Shaping a nanobody against YwiB

The target is the bacterial beta-barrel protein YwiB: MIKKKKVIISITDRHGIDGVSQSAEMTTVGTLSGSGDNYCLEYREQDEEMKNSVTTLRVENKRRVLVTRKGDYPTQLVIEKDRRHNCHYSTPAGEMIMGVFAREITSRMTPGGGELKMNFTIDFNSGMVSVNEMKITVREA

The starting nanobody, numbered sequentially rather than by an antibody scheme: QLQLVESGGGLVQAGGSMRLSCAASRNFGYPAMGWHRQAPGKQRELVAKIIDDVPLSADSVKGRFTISRDNTKNTVYLQMNSLKVEDTAVYYCAAENFFNGVKYWGQGTQVTVSS

In silico complex, binder last:
Amino acid sequence: MIKKKKVIISITDRHGIDGVSQSAEMTTVGTLSGSGDNYCLEYREQDEEMKNSVTTLRVENKRRVLVTRKGDYPTQLVIEKDRRHNCHYSTPAGEMIMGVFAREITSRMTPGGGELKMNFTIDFNSGMVSVNEMKITVREA
Amino acid sequence: QLQLVESGGGLVQAGGSMRLSCAASRNFGYPAMGWHRQAPGKQRELVAKIIDDVPLSADSVKGRFTISRDNTKNTVYLQMNSLKVEDTAVYYCAAENFFNGVKYWGQGTQVTVSS
């Protein structure tokens, strides 16, 4: 069994559509298992509508991040460097399909914590493209 | 500072219709807007969400409620048809991103459905 360590996870994202950008920040307690090129972050969603949901970010070979949400509204996103994936996003109000493509994934993760940064785009049926930068910082609790 | 202001609530007979509006104080580039409701003694629940131009509705209101968006007015609408007494609640407008949930809430507007 892979040893899980209690950590503090800080997520900062910046996203923009048509030249208008916004940023958001969240901090929560979760777990880290693994380190280096292959690791997994897990945390419980804080949003009331998603309070039964657990999100897992599995980082593979510094190139691919599998975002899995388990609970009432399961979702799986594949964020992979230089490869576009059709992913579905599930909410209490329904489900949609969007394209996800990562331009860059940068990861430095030790057993004591580290950083994951992703630059990726999300495309929609209308042709709209959201440009996203996500930074995840992990430190021991 | 972004503000979300709901309007259009009030008293309506069962079977009737009502349209809620939510005006944002400025264009802020959030990909998703939604409507949530909270009935007395219950937890707040998502009713409908619009991502880009794709409307989604919760199963409990599917076919009766329609969300729409007018980006030229920074306004999101909730058209509610075939209203039932159980739709009685305070309705809140929300702005969301994909990973961190709702970032901005409106103050809410009361909808009361009488039999």

Every structure here, and every gain, loss or lack of change in binding, is computed rather than measured.

Determine whether predicted binding rises after replacing the binder's Phe99 and Gly101, both in CDR3, with Arg.

Result: No, it falls. Phe99 rests among the target's Val67, Leu77, Phe120 and Met134, while Gly101 grazes target Asp47. The variant cannot be placed reliably, but that hydrophobic patch is probably a poor home for a charge. The starting design remains the template, the best design so far, from which the next variant is made.

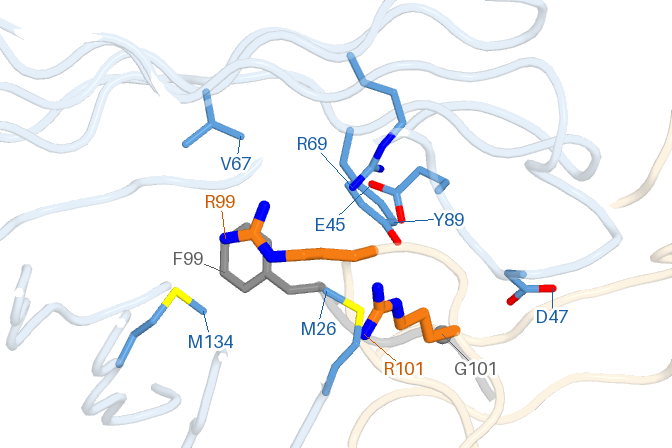
Phe99 to Arg and Gly101 to Arg, overlaid on the template's pose near target Asp47, Val67 and Met134, with old side chains gray, new ones orange and target residues blue. Throughout, dashed lines are the polar contacts of just the one model drawn; only those that persist from model to model count as bonds in the text.

If you tried Pro31 to Arg in CDR1 with Phe99 to His, what would you anticipate?

Result: Essentially no change in predicted binding. Pro31 hardly reaches the target, whereas Arg31 hydrogen-bonds to its Ser130 and Asn132. His99 keeps target Met134 but trades the other hydrophobic contacts for a hydrogen bond to Asp13. Gains and losses may cancel, and neither replacement is kept.

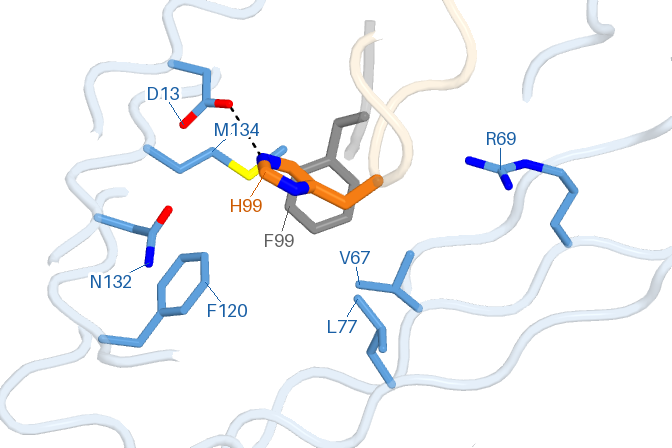
Phe99 to His, near target Asp13, Leu77 and Met134.

What is the expected outcome of Ala58 to Gln in CDR2 with Lys103 to Val in CDR3?

Result: Probably diminished binding. In the template, Ala58 brushes target Ala93 and Lys103 lies against target Ala24. The variant's position is uncertain, so contacts cannot explain the decline. The template stands.

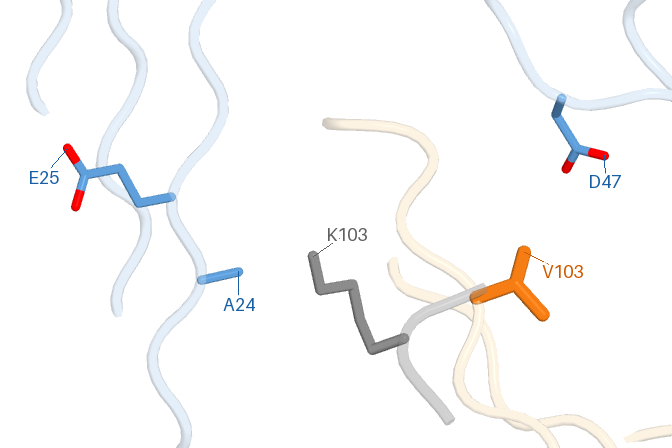
Lys103 to Val, near target Ala24, Glu25 and Asp47.

Is the variant with Phe28 to Gln in CDR1 and Asn97 to Trp in CDR3 worth pursuing?

Result: Not for binding, which is predicted to be about unchanged. Trp97 turns light contact into a hydrogen bond to target His15 and packing against His15, Ser23 and Ala24. However, Gln28 loosens the contact with target Gln22, and Phe99 leaves target Phe120, perhaps offsetting the gain. Neither replacement is kept.

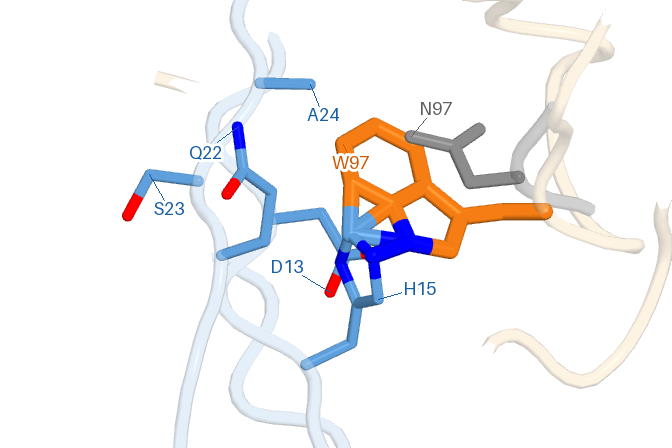
Asn97 to Trp, near target His15, Ser23 and Ala24.

Does Asn97 to His with Asn100 to Leu, both in CDR3, confer improved recognition of the target?

Result: Yes, predicted recognition improves greatly. Both asparagines only skim the target's strands. His97 hydrogen-bonds to target Asp13 and sits against His15 and Ala24, while Leu100 covers target Ile11 and Ala24. A polar partner for the acid and a nonpolar one for its hydrophobic neighbors plausibly outweigh the packing that binder Phe98 and Phe99 lose. This variant becomes the template.

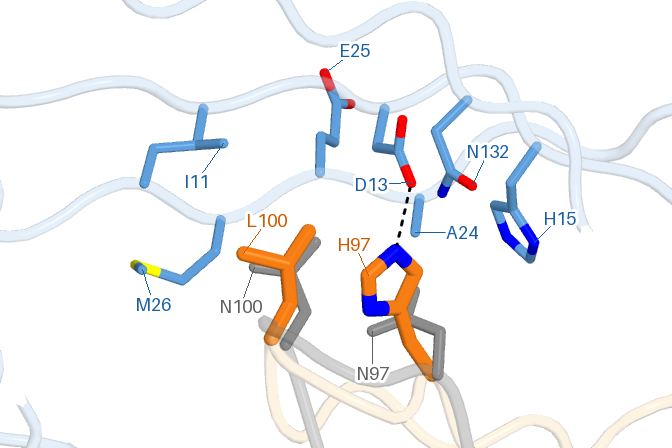
Asn97 to His and Asn100 to Leu, near target Ile11, Asp13, His15 and Ala24.

Determine whether predicted binding rises after Tyr30 to His in CDR1 with His97 to Trp.

Result: No, it falls. Tyr30 leans on target His15, but His30 finds no lasting partner. Trp97 spreads onto target Gln22 and Ser23 yet lacks the hydrogen bond to Asp13, and the nanobody shifts. The larger ring may fit less well here. The template stands.

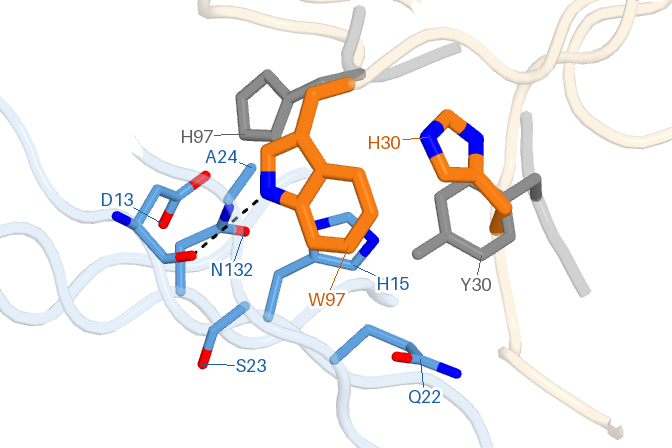
His97 to Trp and Tyr30 to His, near target Asp13, His15 and Gln22.

If you tried Tyr30 to Met in CDR1 with Leu56 to Tyr in CDR2, what would you anticipate?

Result: An improvement in predicted binding. The partners stay the same: target His15 for Met30, and the target's loop residues Pro92 and Ala93 for Tyr56. Binder Val54 also gains contact with target Met96. Aromatic rings often stack well on proline, which may help, although either replacement could be responsible. Both enter the template.

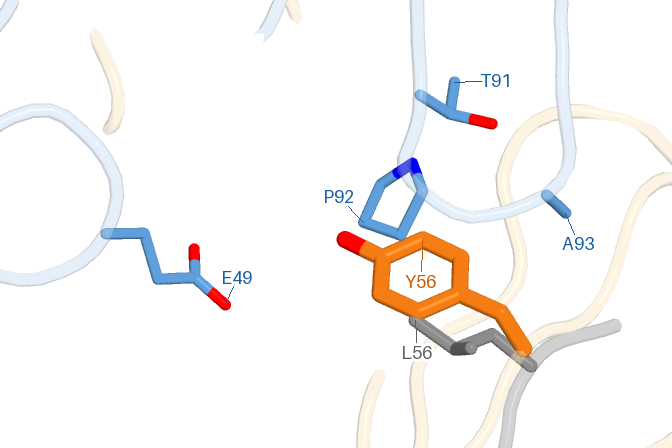
Leu56 to Tyr, near target Pro92 and Ala93.

What is the expected outcome of Lys49 to Ala with Asp53 to Ser, both in CDR2?

Result: Probably greatly diminished binding. Binder Lys49 forms a salt bridge with target Glu49, which alanine cannot make, and packing against target Met96 and Pro92 also disappears. Position 53 only grazes target Ser126 either way, so the lysine's removal is the likelier cause, even though binder Lys103 now pairs with Glu49. The template stands.

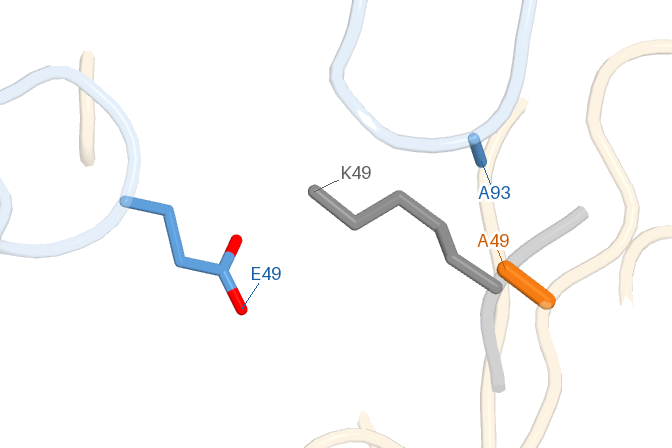
Lys49 to Ala, near target Glu49 and Ala93.

Is the CDR3 variant with Leu100 to Tyr and Gly101 to His worth pursuing?

Result: No, it is predicted to bind worse. Tyr100 leaves target Ile11 and Ala24 for Met50. His101 gains a hydrogen bond to target Tyr43, but the backbone of Phe99 loses one to target Arg69. The bulkier pair seems to rearrange the loop's contacts unfavorably, and is not kept.

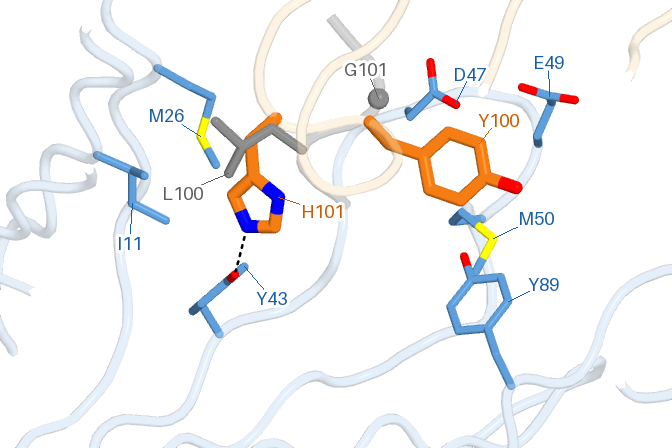
Leu100 to Tyr and Gly101 to His, near target Ile11, Tyr43 and Met50.

Does Val54 to Thr in CDR2 with Glu96 to Pro in CDR3 confer improved recognition?

Result: No, predicted recognition worsens sharply. The more polar Thr54 loses valine's packing against target Met96. Pro96 removes a negative charge near target Asp47 and Glu49, which ought to help, but makes no stable contact and may distort the backbone. The effects cannot be separated, and the template stands.

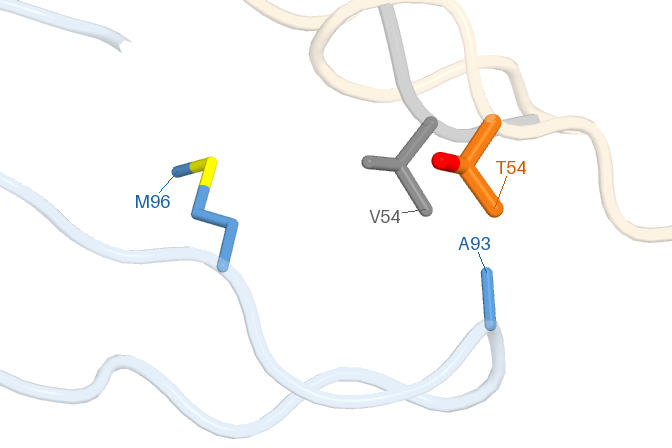
Val54 to Thr, near target Ala93 and Met96.

Determine whether predicted binding rises after Phe98 to Ile with Phe99 to Leu in CDR3.

Result: Yes, it rises. Ile98 keeps the backbone hydrogen bond to target Tyr89 and lies against Tyr89 and Met98 instead of Ile122. Leu99 retains target Leu77 and exchanges Thr55, Val67 and Arg69 for Phe120 and Ile122, while Leu100 gains target Met26. Smaller, branched side chains may nestle better into this hydrophobic surface. This variant becomes the template.

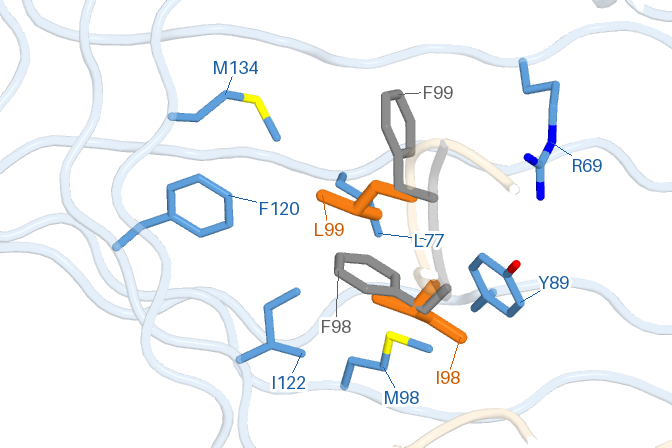
Phe98 to Ile and Phe99 to Leu, near target Leu77, Tyr89, Met98, Phe120 and Ile122.

If you tried Arg26 to Pro in CDR1 with Tyr56 to Arg in CDR2, what would you anticipate?

Result: A decline in predicted binding. Pro26 keeps little of arginine's contact with target Val20, and Leu99 slips off target Leu77. Arg56 still meets target Pro92 and Ala93 and adds a hydrogen bond to the Pro92 backbone, apparently too little compensation. The template stands.

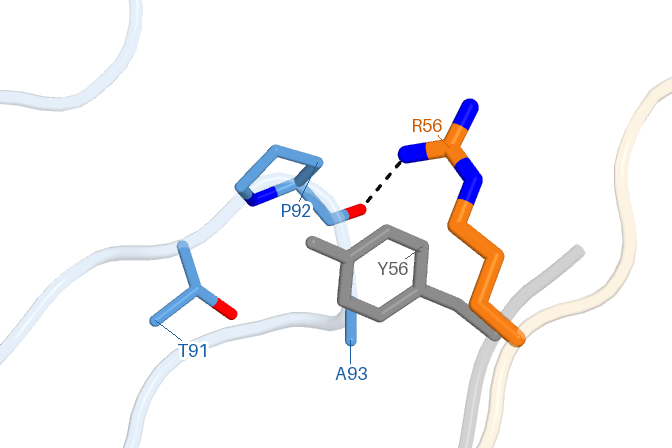
Tyr56 to Arg, near target Thr91, Pro92 and Ala93.

What is the expected outcome of Lys103 to His with Tyr104 to His in CDR3?

Result: Probably unchanged binding. Lys103 forms salt bridges with target Asp47 and Glu49, and Tyr104 hydrogen-bonds to target His15 and the Ser23 backbone. The histidines make only glancing contact, so the contacts do not explain why so little changes. Neither replacement is kept.

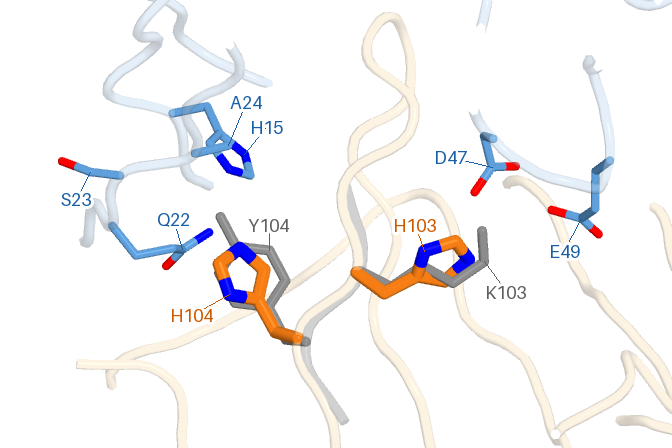
Lys103 to His and Tyr104 to His, near target His15, Ser23, Asp47 and Glu49.

Is the variant with Val54 to Leu in CDR2 and His97 to Tyr in CDR3 worth pursuing?

Result: No, it is predicted to bind worse. Leu54 still meets target Met96, and Tyr97 keeps histidine's partners while adding a hydrogen bond to target Asn132. Next door, however, Ile98 loses its backbone bond to target Tyr89 and its contact with Met98. The larger ring may displace its neighbor. The template stands.

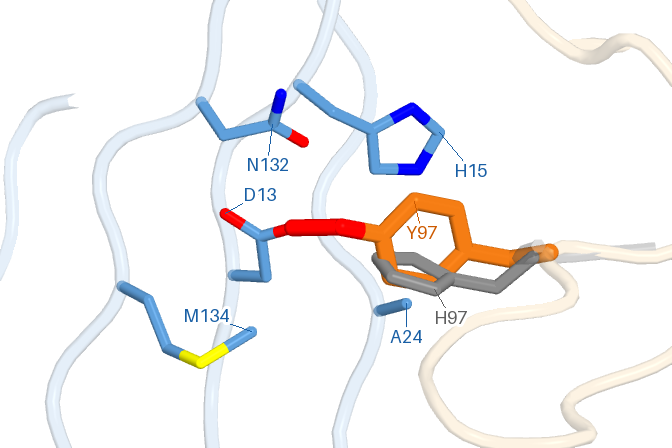
His97 to Tyr, near target Asp13, His15 and Asn132.

Does Asp52 to Pro in CDR2 with Leu100 to Asn in CDR3 confer improved recognition?

Result: No, predicted recognition worsens greatly. Asp52 hydrogen-bonds to the backbone of target Asn125 and Ser126 and to the serine's side chain, whereas Pro52 merely rests against target Phe124 and Met128. Asn100 keeps target Ile11 but loses Met26. Both losses probably contribute, and the template stands.

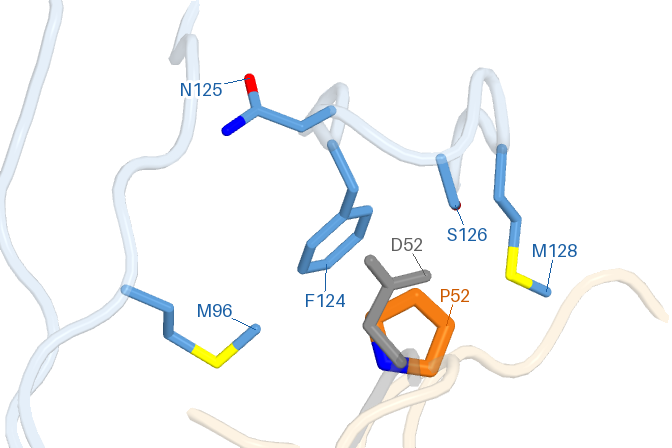
Asp52 to Pro, near target Phe124, Asn125 and Ser126.

Determine whether predicted binding rises after Tyr56 to Val in CDR2 with Leu100 to Glu in CDR3.

Result: No, it falls steeply. No dependable pose emerges, so any explanation is tentative. Glu100 would bring a charge to the target's nonpolar Ile11 and Met26, and Val56 would offer less surface to target Pro92 and Ala93. Neither replacement is kept.

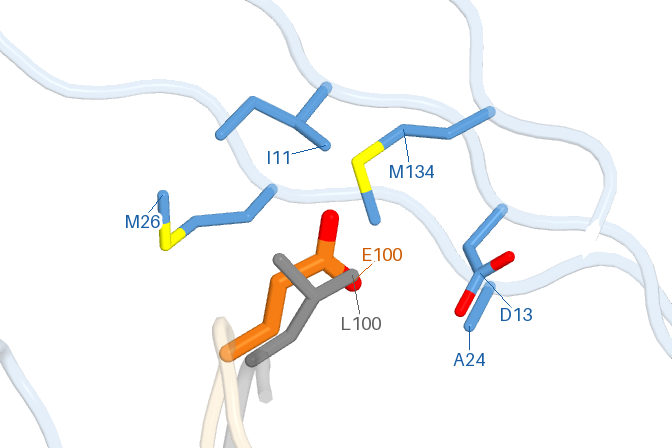
Leu100 to Glu, near target Ile11, Asp13 and Met26.

If you tried Pro31 to Gly in CDR1 with Asp52 to Asn in CDR2, what would you anticipate?

Result: A decline in predicted binding. In this template Pro31 fits against target Ile17, Phe124 and Met128, contacts that glycine largely forfeits. Asn52 keeps target Phe124 but loses the hydrogen bonds to Asn125 and Ser126, suggesting that this loop prefers a carboxylate to an amide of similar size. The template stands.

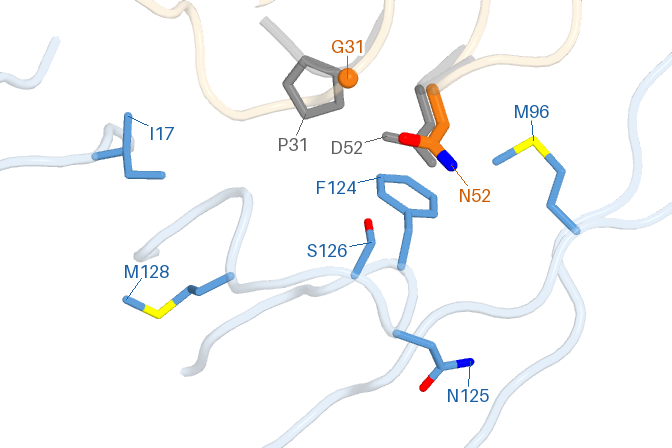
Asp52 to Asn and Pro31 to Gly, near target Ile17, Phe124 and Ser126.

What is the expected outcome of Asp52 to His in CDR2 with Lys103 to Asn in CDR3?

Result: Probably greatly diminished binding. His52 keeps a hydrogen bond to target Ser126 but loses those to the loop's backbone. Asn103 gives up the salt bridges to target Asp47 and Glu49, the nanobody shifts, and binder Lys49 loses its bridge too. Since histidine at 103 is tolerated earlier, the loss of Asp52 is the stronger suspect. Neither replacement is kept.

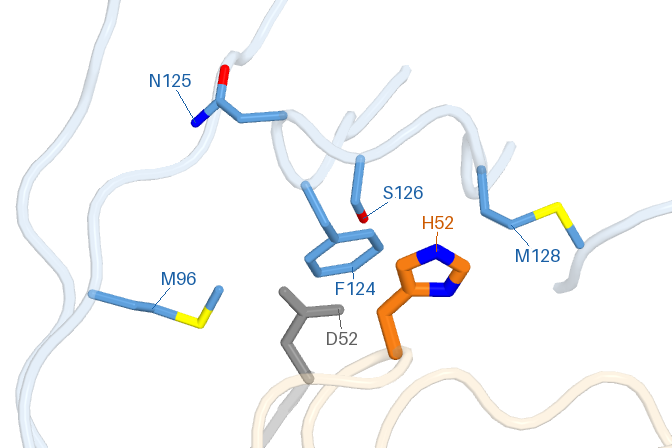
Asp52 to His, near target Phe124, Asn125, Ser126 and Met128.

The best design overall carries Tyr30 to Met, Leu56 to Tyr, Asn97 to His, Phe98 to Ile, Phe99 to Leu and Asn100 to Leu. Its interface is modelled with confidence, and it is predicted to bind far better than the starting nanobody.

Its sequence: QLQLVESGGGLVQAGGSMRLSCAASRNFGMPAMGWHRQAPGKQRELVAKIIDDVPYSADSVKGRFTISRDNTKNTVYLQMNSLKVEDTAVYYCAAEHILLGVKYWGQGTQVTVSS

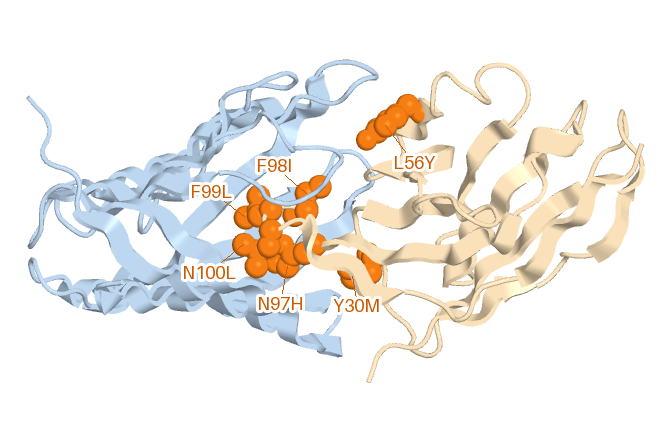
The whole final complex, with the target pale blue, the binder pale orange and the replaced side chains as orange spheres.

Because the replacements come in pairs, what YwiB wants at any single position is an inference. The predictions favor an interface built on binder positions 97 to 100. Histidine at 97 supplies a compact hydrogen-bonding partner for target Asp13. Branched hydrophobic side chains suit the rest: Ile98 against target Tyr89 and Met98, Leu99 against target Leu77, Phe120 and Ile122, and Leu100 against target Ile11 and Met26.

In CDR2, the predictions favor two charged anchors, Lys49 for target Glu49 and Asp52 for the target loop at Asn125 and Ser126. Packing supports them, with Val54 on target Met96, Tyr56 on target Pro92 and Ala93 and, from CDR1, Met30 on target His15 and Pro31 on target Ile17, Phe124 and Met128. The polar contacts of binder Lys103 and Tyr104 appear less important.

The predictions argue against charges at binder positions 99 and 100, rings larger than histidine at 97, extra bulk at 100 and 101, and removing either CDR2 anchor. They also disfavor threonine at 54 combined with proline at 96, and gaining a hydrogen bond at the expense of neighboring packing.